User: The target is thioredoxin from Clostridium: MIHLEEKDFDNEVRNYDGVVLIDFWATWCAPCKMIAPIVEALSKEITEVKFAKVDVDKNPAIANEFKIASIPTLKIFKAGEVVDTLVGFRPKEEIEALIRKHL
The starting design is a 65-residue minibinder: MSREELKREIFEEMAEKFGYMYEEVGSEETLETYAEAIDILENRDIPVAQLRQMLEFLREYLRSR

Predicted structure:
């Protein structure tokens, strides 16, 4: 699990050819804590995907660029472009299927 | 909704969703994470707008199979 900041975003996401799942979160967000174990479990199971987190309070420019209106939000990137967005509480299997759709 | 009503609704939704989550990834870490989430809700001074956003996230449940 990679904790992204603005300084790392270009190299880890924009200039990365593979698939990245980004978990947008904040320290005040109780539901963000609830989904963290699900995302962590997936990161250990799907090793061909880069899993990362962005703290929207520490990285407002990133949050604004991708129009993060609510958290938690999961966004799937491929070759530096957003290919899917997941909002809402979903079962682990559904999140996994969405990720694998882009592999 | 009042702040108290929002917190009550969020608490109820979190308890329900935790049940589903524990079935999927049950562990001591999952329990610790849930306790942390409850602590945030109870003890952080969270603006009403953010509480409303949390409730909407929890309620946006997609149909499971």
């Amino acid at each position: 699990m990679i904790h992204l900041e603005e300084k790392d975003f270009d190299n880890e996401v924009r200039n990365y050819d593979g698939v990245v799942l980004i978990d947008f979160w904040a320290t005040w967000c109780a539901p963000c804590k609830m989904i963290a174990p699900i995302v962590e479990a997936l990161s250990k199971e799907i090793t061909e995907v880069k899993f990362a987190k962005v703290d929207v309070d520490k990285n407002p420019a990133i949050a604004n660029e991708f129009k993060i209106a609510s958290i938690p939000t999961l966004k799937i990137f491929k070759a530096g472009e957003v290919v899917d967005t997941l909002v809402g509480f979903r079962p682990k299997e559904e999140i996994e299927a969405l990720i694998r759709k882009h592999l | 909704m009042s702040r108290e009503e929002l917190k009550r609704e969020i608490f109820e939704e979190m308890a329900e969703k935790f049940g589903y989550m524990y079935e999927e990834v049950g562990s001591e870490e999952t329990l610790e994470t849930y306790a942390e989430a409850i602590d945030i809700l109870e003890n952080r001074d969270i603006p009403v707008a953010q509480l409303r956003q949390m409730l909407e996230f929890l309620r946006e449940y997609l149909r499971s199979r």
How does it sit?

Advisor: All structures and binding outcomes here are computed predictions, not measurements. Three binder helices cover a largely nonpolar patch. The first lies against target Met34, Ile38 and Phe89, the second crosses target Trp28, Ala30, Lys33 and Pro37, and the third reaches target Pro31 and the loops around Ile71 and Gly88. Binder Glu24, Arg44 and Gln53 hydrogen-bond to the target's backbone.

User: What do Lys17→Met and Thr33→Ala do?

Advisor: Together they are predicted to improve binding, and this design becomes the incumbent. In helix 1, Met17 keeps lysine's contact with target Phe89 and adds Met34. In helix 2, Ala33 stays against target Pro37 but leaves Lys33. Less polar side chains plausibly suit this greasy surface, though neither mutation can be credited alone.

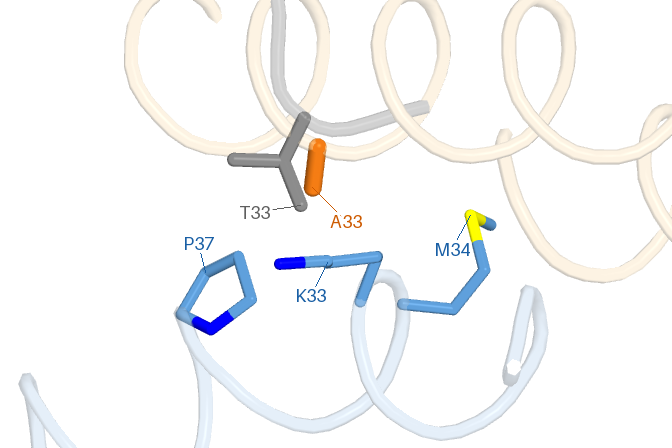
Thr33→Ala beside target Lys33, Met34 and Pro37, with the old side chain gray, the new one orange and the target's residues blue. Only one of the repeated predictions is pictured each time, with dashes for its possible hydrogen bonds; a bond that most other predictions lack is treated as absent in the text.

User: And Tyr61→Phe, in helix 3?

Advisor: That is a poorer predicted binder. Either ring meets target Phe89, Arg90 and Pro91, so local contacts do not explain the cost of removing the hydroxyl. Elsewhere, binder Tyr20 picks up a hydrogen bond to the backbone of target Lys92, while Glu24 loses its own.

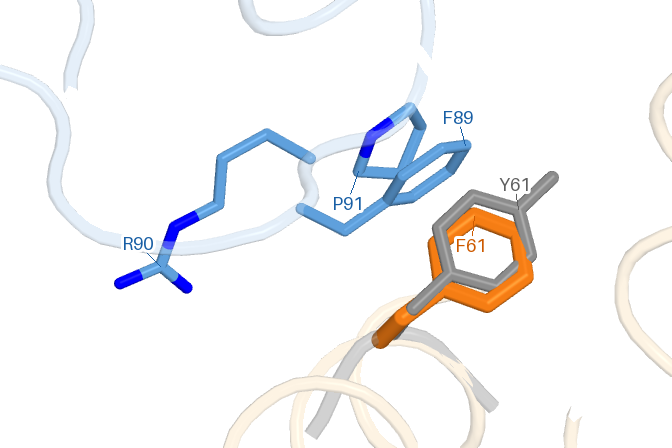
Tyr61→Phe with target Phe89, Arg90 and Pro91.

User: How about Ala37→Glu with Glu60→Asp?

Advisor: The pair is predicted to be severely damaging, and the binder can no longer be placed reliably. Ala37 nestles against target Ala30 and Met34, whereas Glu60 only grazes target Arg90. Crowding a charge into the alanine's nonpolar spot is the likelier cause.

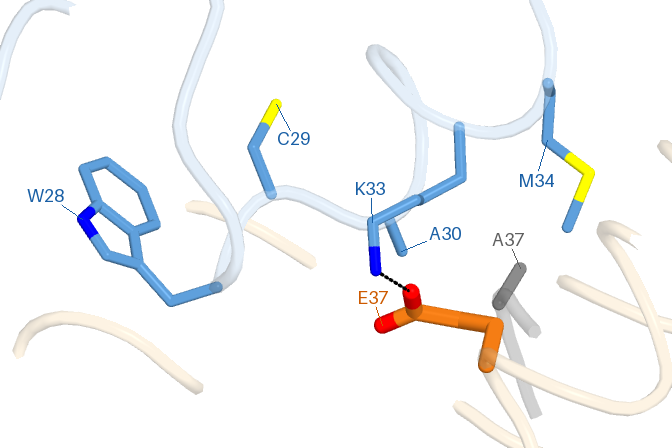
Ala37→Glu near target Ala30, Lys33 and Met34.

User: What about Ala33→Glu and Glu36→Asp?

Advisor: They are predicted to impair binding greatly, again leaving the pose uncertain. In the incumbent, Ala33 touches target Pro37 and Glu36 lies along target Lys33. Glutamate may be too large and polar beside the proline, or aspartate too short for the lysine.

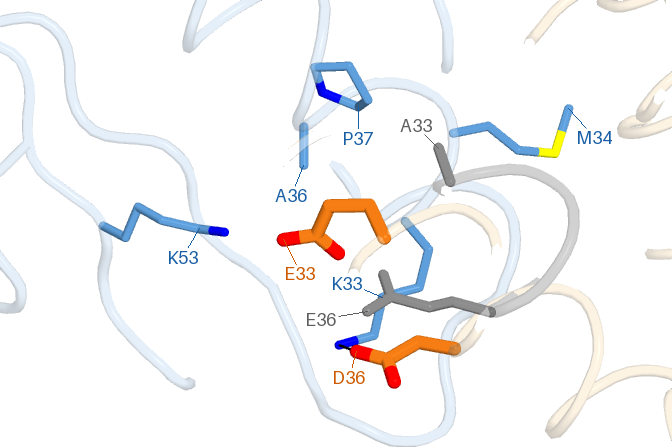
Ala33→Glu and Glu36→Asp near target Lys33 and Pro37.

User: Does Tyr34→Trp change anything?

Advisor: It is predicted to be tolerated, with no clear gain, so the incumbent stays. Both rings rest on target Met34 from helix 2, and the larger one finds no new partner.

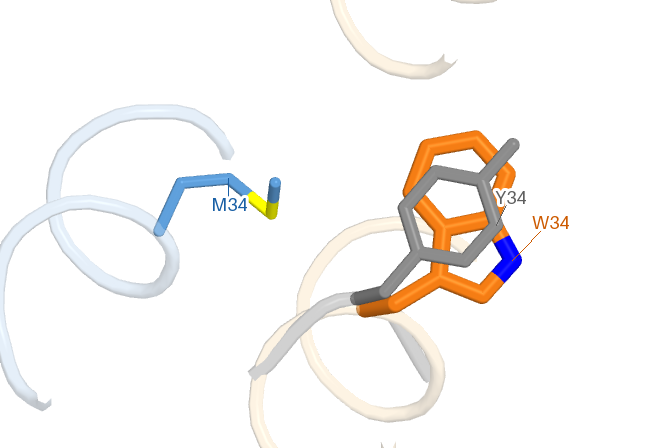
Tyr34→Trp against target Met34.

User: And Phe11→Ala, in helix 1?

Advisor: This is a better predicted binder and the new incumbent. Neither residue has a lasting contact with the target, so the effect is probably indirect. Removing the ring may let the helix settle differently: binder Met14 regains target Ala30 and Met34, and Val25 regains target Lys92, although some other contacts lapse.

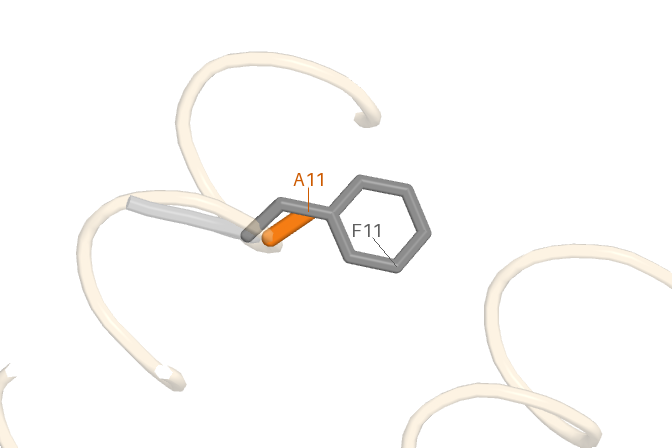
Phe11→Ala, with no target residue close enough to draw.

User: What happens with Phe57→Tyr and Tyr61→Trp?

Advisor: The result is a much poorer predicted binder. Tyr57 keeps its contacts with target Ser70 and Val87 to Phe89, and adds a hydrogen bond to Ser70. Trp61 bonds to the backbone of target Arg90 but leaves Pro91. Meanwhile, binder Glu24 loses target Pro91 and Lys92, suggesting that the bulkier pair dislodges an existing anchor.

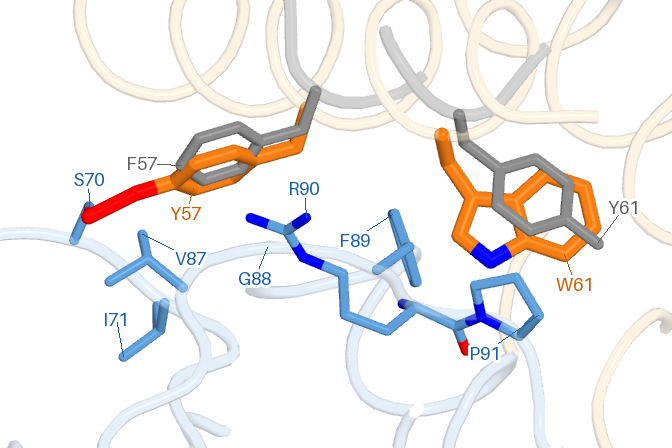
Phe57→Tyr and Tyr61→Trp with target Ser70, Phe89, Arg90 and Pro91.

User: How does Met21→Ile fare?

Advisor: It is predicted to be advantageous and is carried forward. From helix 1, isoleucine keeps target Met34 and Ile38 while giving up Ile35. Added contact cannot explain the gain; perhaps a stiffer, branched side chain fits this nonpolar surface with less loss of freedom.

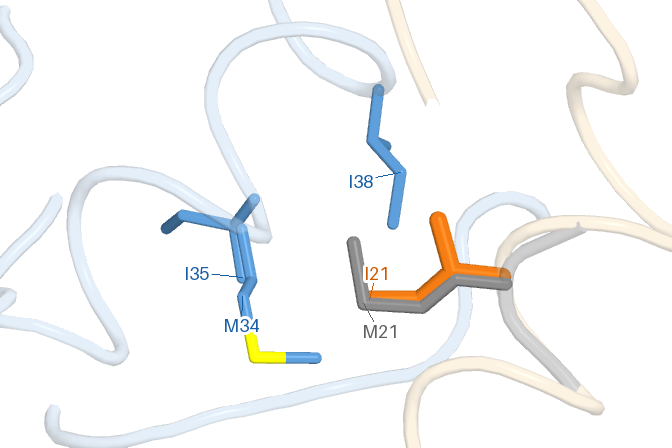
Met21→Ile beside target Met34, Ile35 and Ile38.

User: And Met17→Phe with Ile40→Leu?

Advisor: These are predicted to impair binding sharply. Their partners are unchanged: target Met34 and Phe89 for position 17, and target Trp28, Ala30 and Lys33 for position 40. However, binder Glu24 loses its backbone hydrogen bond and nears target Glu93, while binder Glu29 nears target Glu40. The new shapes may shift the binder toward these repulsive pairings.

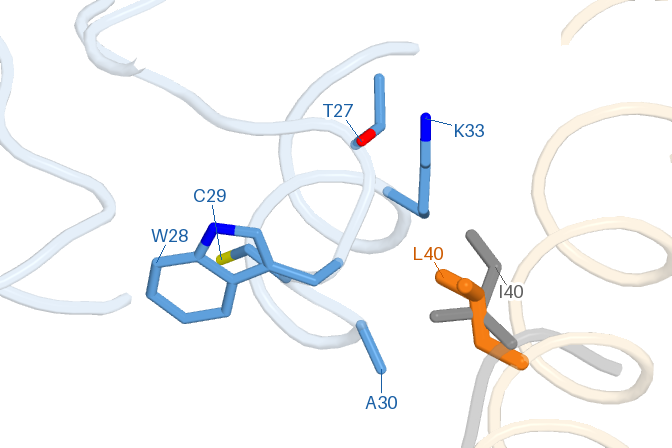
Ile40→Leu with target Trp28, Ala30 and Lys33.

User: What about Ala37→Leu and Met54→Leu?

Advisor: This combination is predicted to be highly damaging, with no dependable pose. Ala37 sits against target Ala30 and Met34, and Met54, in helix 3, against target Trp28, Cys29 and Pro31. Both designs that enlarge Ala37 lose their pose, hinting at limited room, but each carries a second mutation.

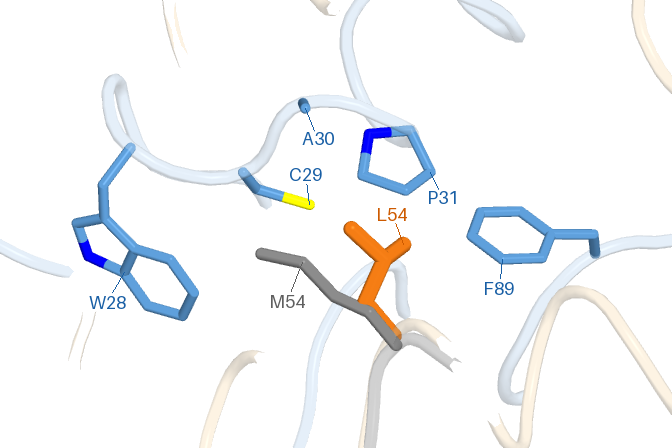
Met54→Leu laid onto the earlier design's pose, near target Trp28, Cys29 and Pro31.

User: What does Arg65→Ala do at the C-terminus?

Advisor: It makes a far poorer predicted binder. Arginine lies against target Pro91, which alanine scarcely reaches, and binder Leu58 also loses target Phe89. The long side chain may hold this end in place, though the penalty is large for so modest a contact.

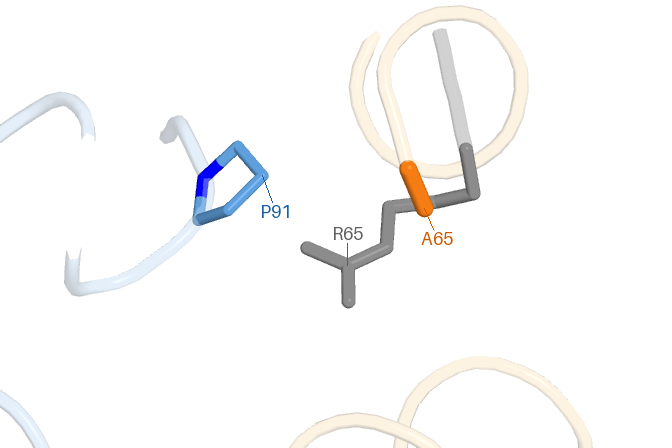
Arg65→Ala beside target Pro91.

User: And Ala49→Glu?

Advisor: The mutation is predicted to be tolerated without a clear benefit, so it is not kept. Neither residue at this helix 3 position steadily touches the target, which probably leaves room for a charge.

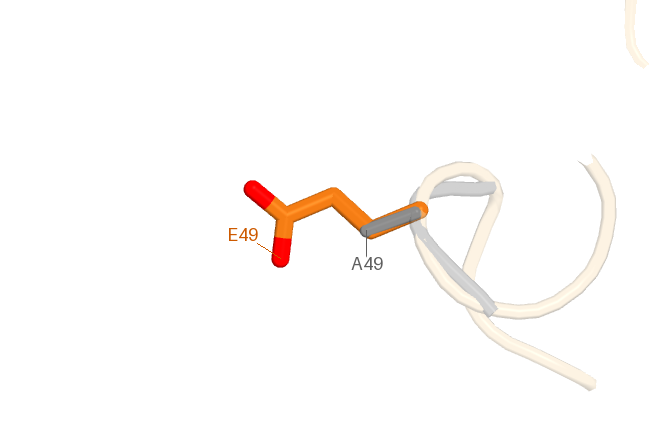
Ala49→Glu, with no target residue near enough to show.

User: How about Glu36→Tyr with Leu58→Pro?

Advisor: They are predicted to impair binding heavily. Tyr36 still touches target Lys33 but cannot form glutamate's salt bridge. Position 58 trades target Phe89 for Val87, and proline, lacking a backbone NH, may distort helix 3. Either could be responsible.

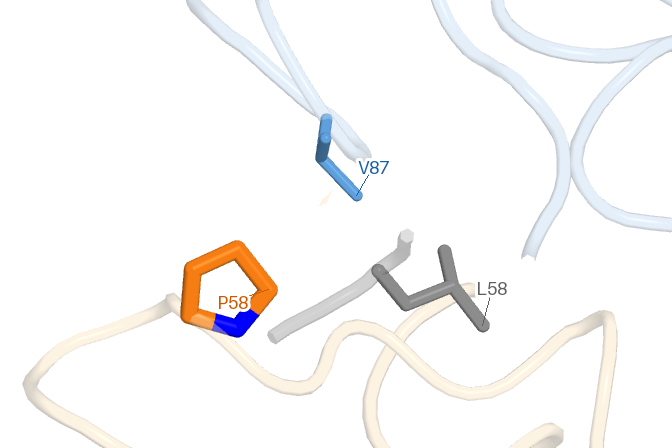
Leu58→Pro near target Val87, with the old binder laid onto the new pose.

User: What of Glu13→Leu and Glu60→Arg?

Advisor: The pair is predicted to improve binding, giving a new incumbent. Position 13 stays off the interface, while Arg60 reaches target Val87 and Gly88, where glutamate has no steady partner. Binder Gln53 also recovers its bond to the backbone of target Ile71. Arginine's reach is a plausible explanation, but Leu13 could help indirectly.

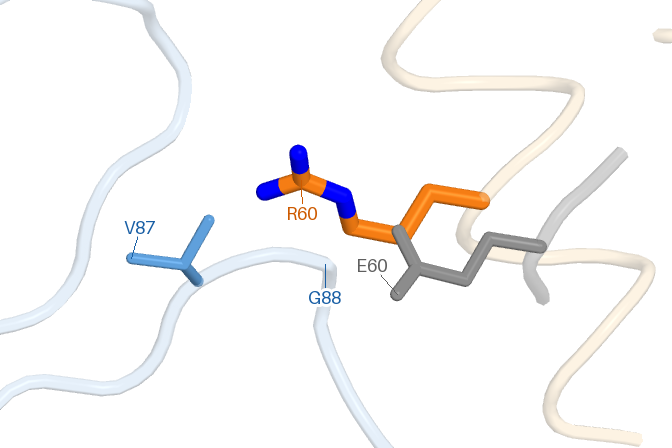
Glu60→Arg with target Val87 and Gly88.

User: And Ile21→Ala with Met54→Ile?

Advisor: That design is a much poorer predicted binder. Ala21 only brushes target Ile38, which isoleucine covers. Ile54 keeps target Pro31 but loses methionine's contacts with Trp28 and Ala30. Both shorter side chains seem to leave nonpolar surface uncovered.

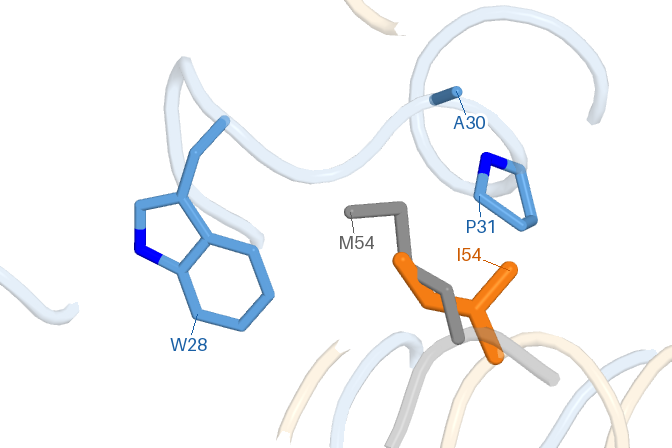
Met54→Ile near target Trp28, Ala30 and Pro31.

User: What happens with Met14→Trp and Gln50→Ser?

Advisor: They are predicted to be very damaging, and no trustworthy pose emerges. Tryptophan may overfill Met14's place against target Ala30 and Met34, while serine is probably too short to keep Gln50's contact with target Trp28.

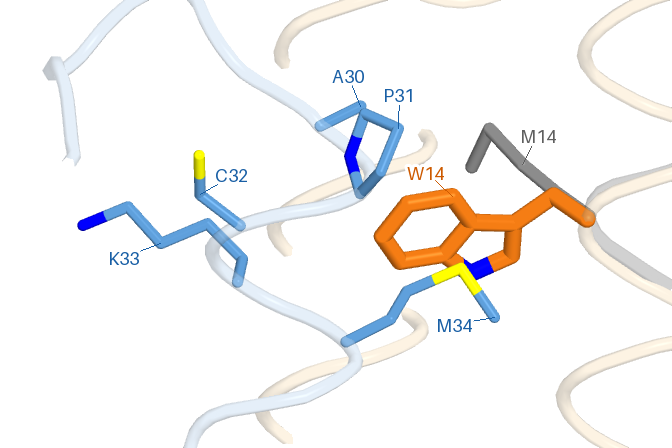
Met14→Trp laid onto the earlier design's pose, near target Ala30, Pro31 and Met34.

User: And Met14→Phe alone?

Advisor: It too is predicted to impair binding greatly. The ring keeps target Ala30 and Met34 and adds Pro31, but binder Arg44 loses a hydrogen bond to target Thr27, and Gln53 slips off target Ser70. A rigid aromatic here seems to disturb the wider fit, consistent with the tryptophan design.

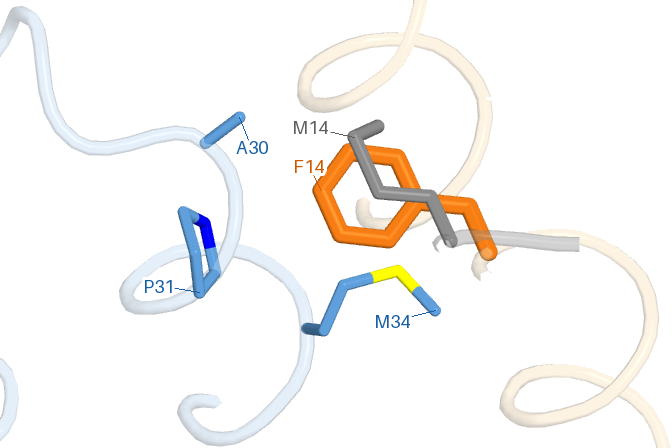
Met14→Phe against target Ala30, Pro31 and Met34.

User: What about Arg44→Gln and Gln53→Ile?

Advisor: They are predicted to be tolerated, about level with the incumbent, which stays. In the loop after helix 2, Gln44 keeps the hydrogen bond to target Thr27's backbone but loses arginine's other contacts with Thr27 and Trp28. Ile53 exchanges target Ser70 and the Ile71 backbone bond for Trp28, and that nonpolar contact may offset the losses.

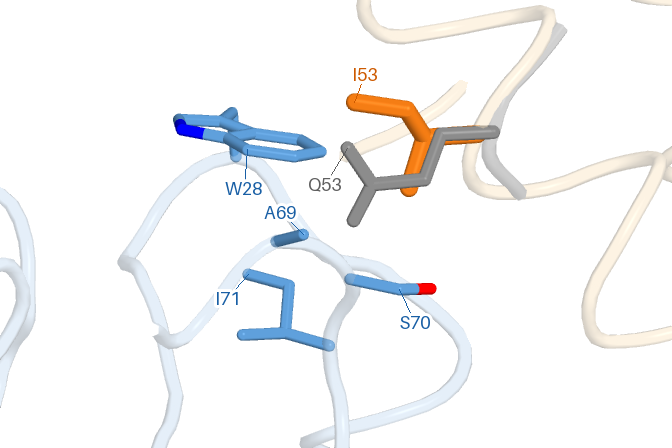
Gln53→Ile near target Trp28, Ser70 and Ile71.

User: Which design is best overall?

Advisor: The one combining Phe11→Ala, Glu13→Leu, Lys17→Met, Met21→Ile, Thr33→Ala and Glu60→Arg. It is a far better predicted binder than the start, with a confidently modelled interface.
Its sequence is: MSREELKREIAELMAEMFGYIYEEVGSEETLEAYAEAIDILENRDIPVAQLRQMLEFLRRYLRSR

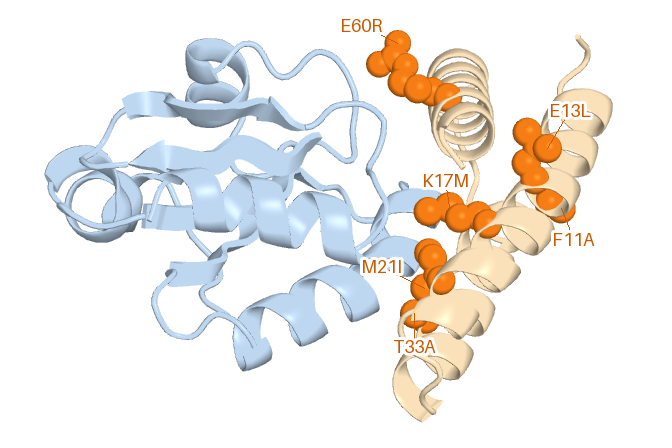
The final complex, with the target pale blue, the binder pale orange and the side chains that differ from the start as orange spheres.

User: So what does this target want from a binder?

Advisor: The predictions favor closely fitted nonpolar side chains over target Trp28, Ala30, Pro31, Met34, Pro37 and Ile38. On the binder, that means flexible methionines at 14, 17 and 54, isoleucines at 21 and 40, and small alanines at 33 and 37. Phe57 and Tyr61 cover target Phe89, and position 34 accepts tyrosine or tryptophan. Away from the interface, alanine is preferred to phenylalanine at 11.

Around the rim, they favor long polar side chains: binder Glu24 at the backbone of target Lys92, Glu36 paired with target Lys33, Arg60 over target Val87 and Gly88, and Arg65 against target Pro91. Binder positions 44, 49 and 53 allow some variation.

The clearest changes to avoid are phenylalanine at 14 or 61 and alanine at 65. Paired mutations also caution, less specifically, against enlarging 33 or 37, shortening 21 or 54, adding bulk at 57 and 61, and putting proline in helix 3.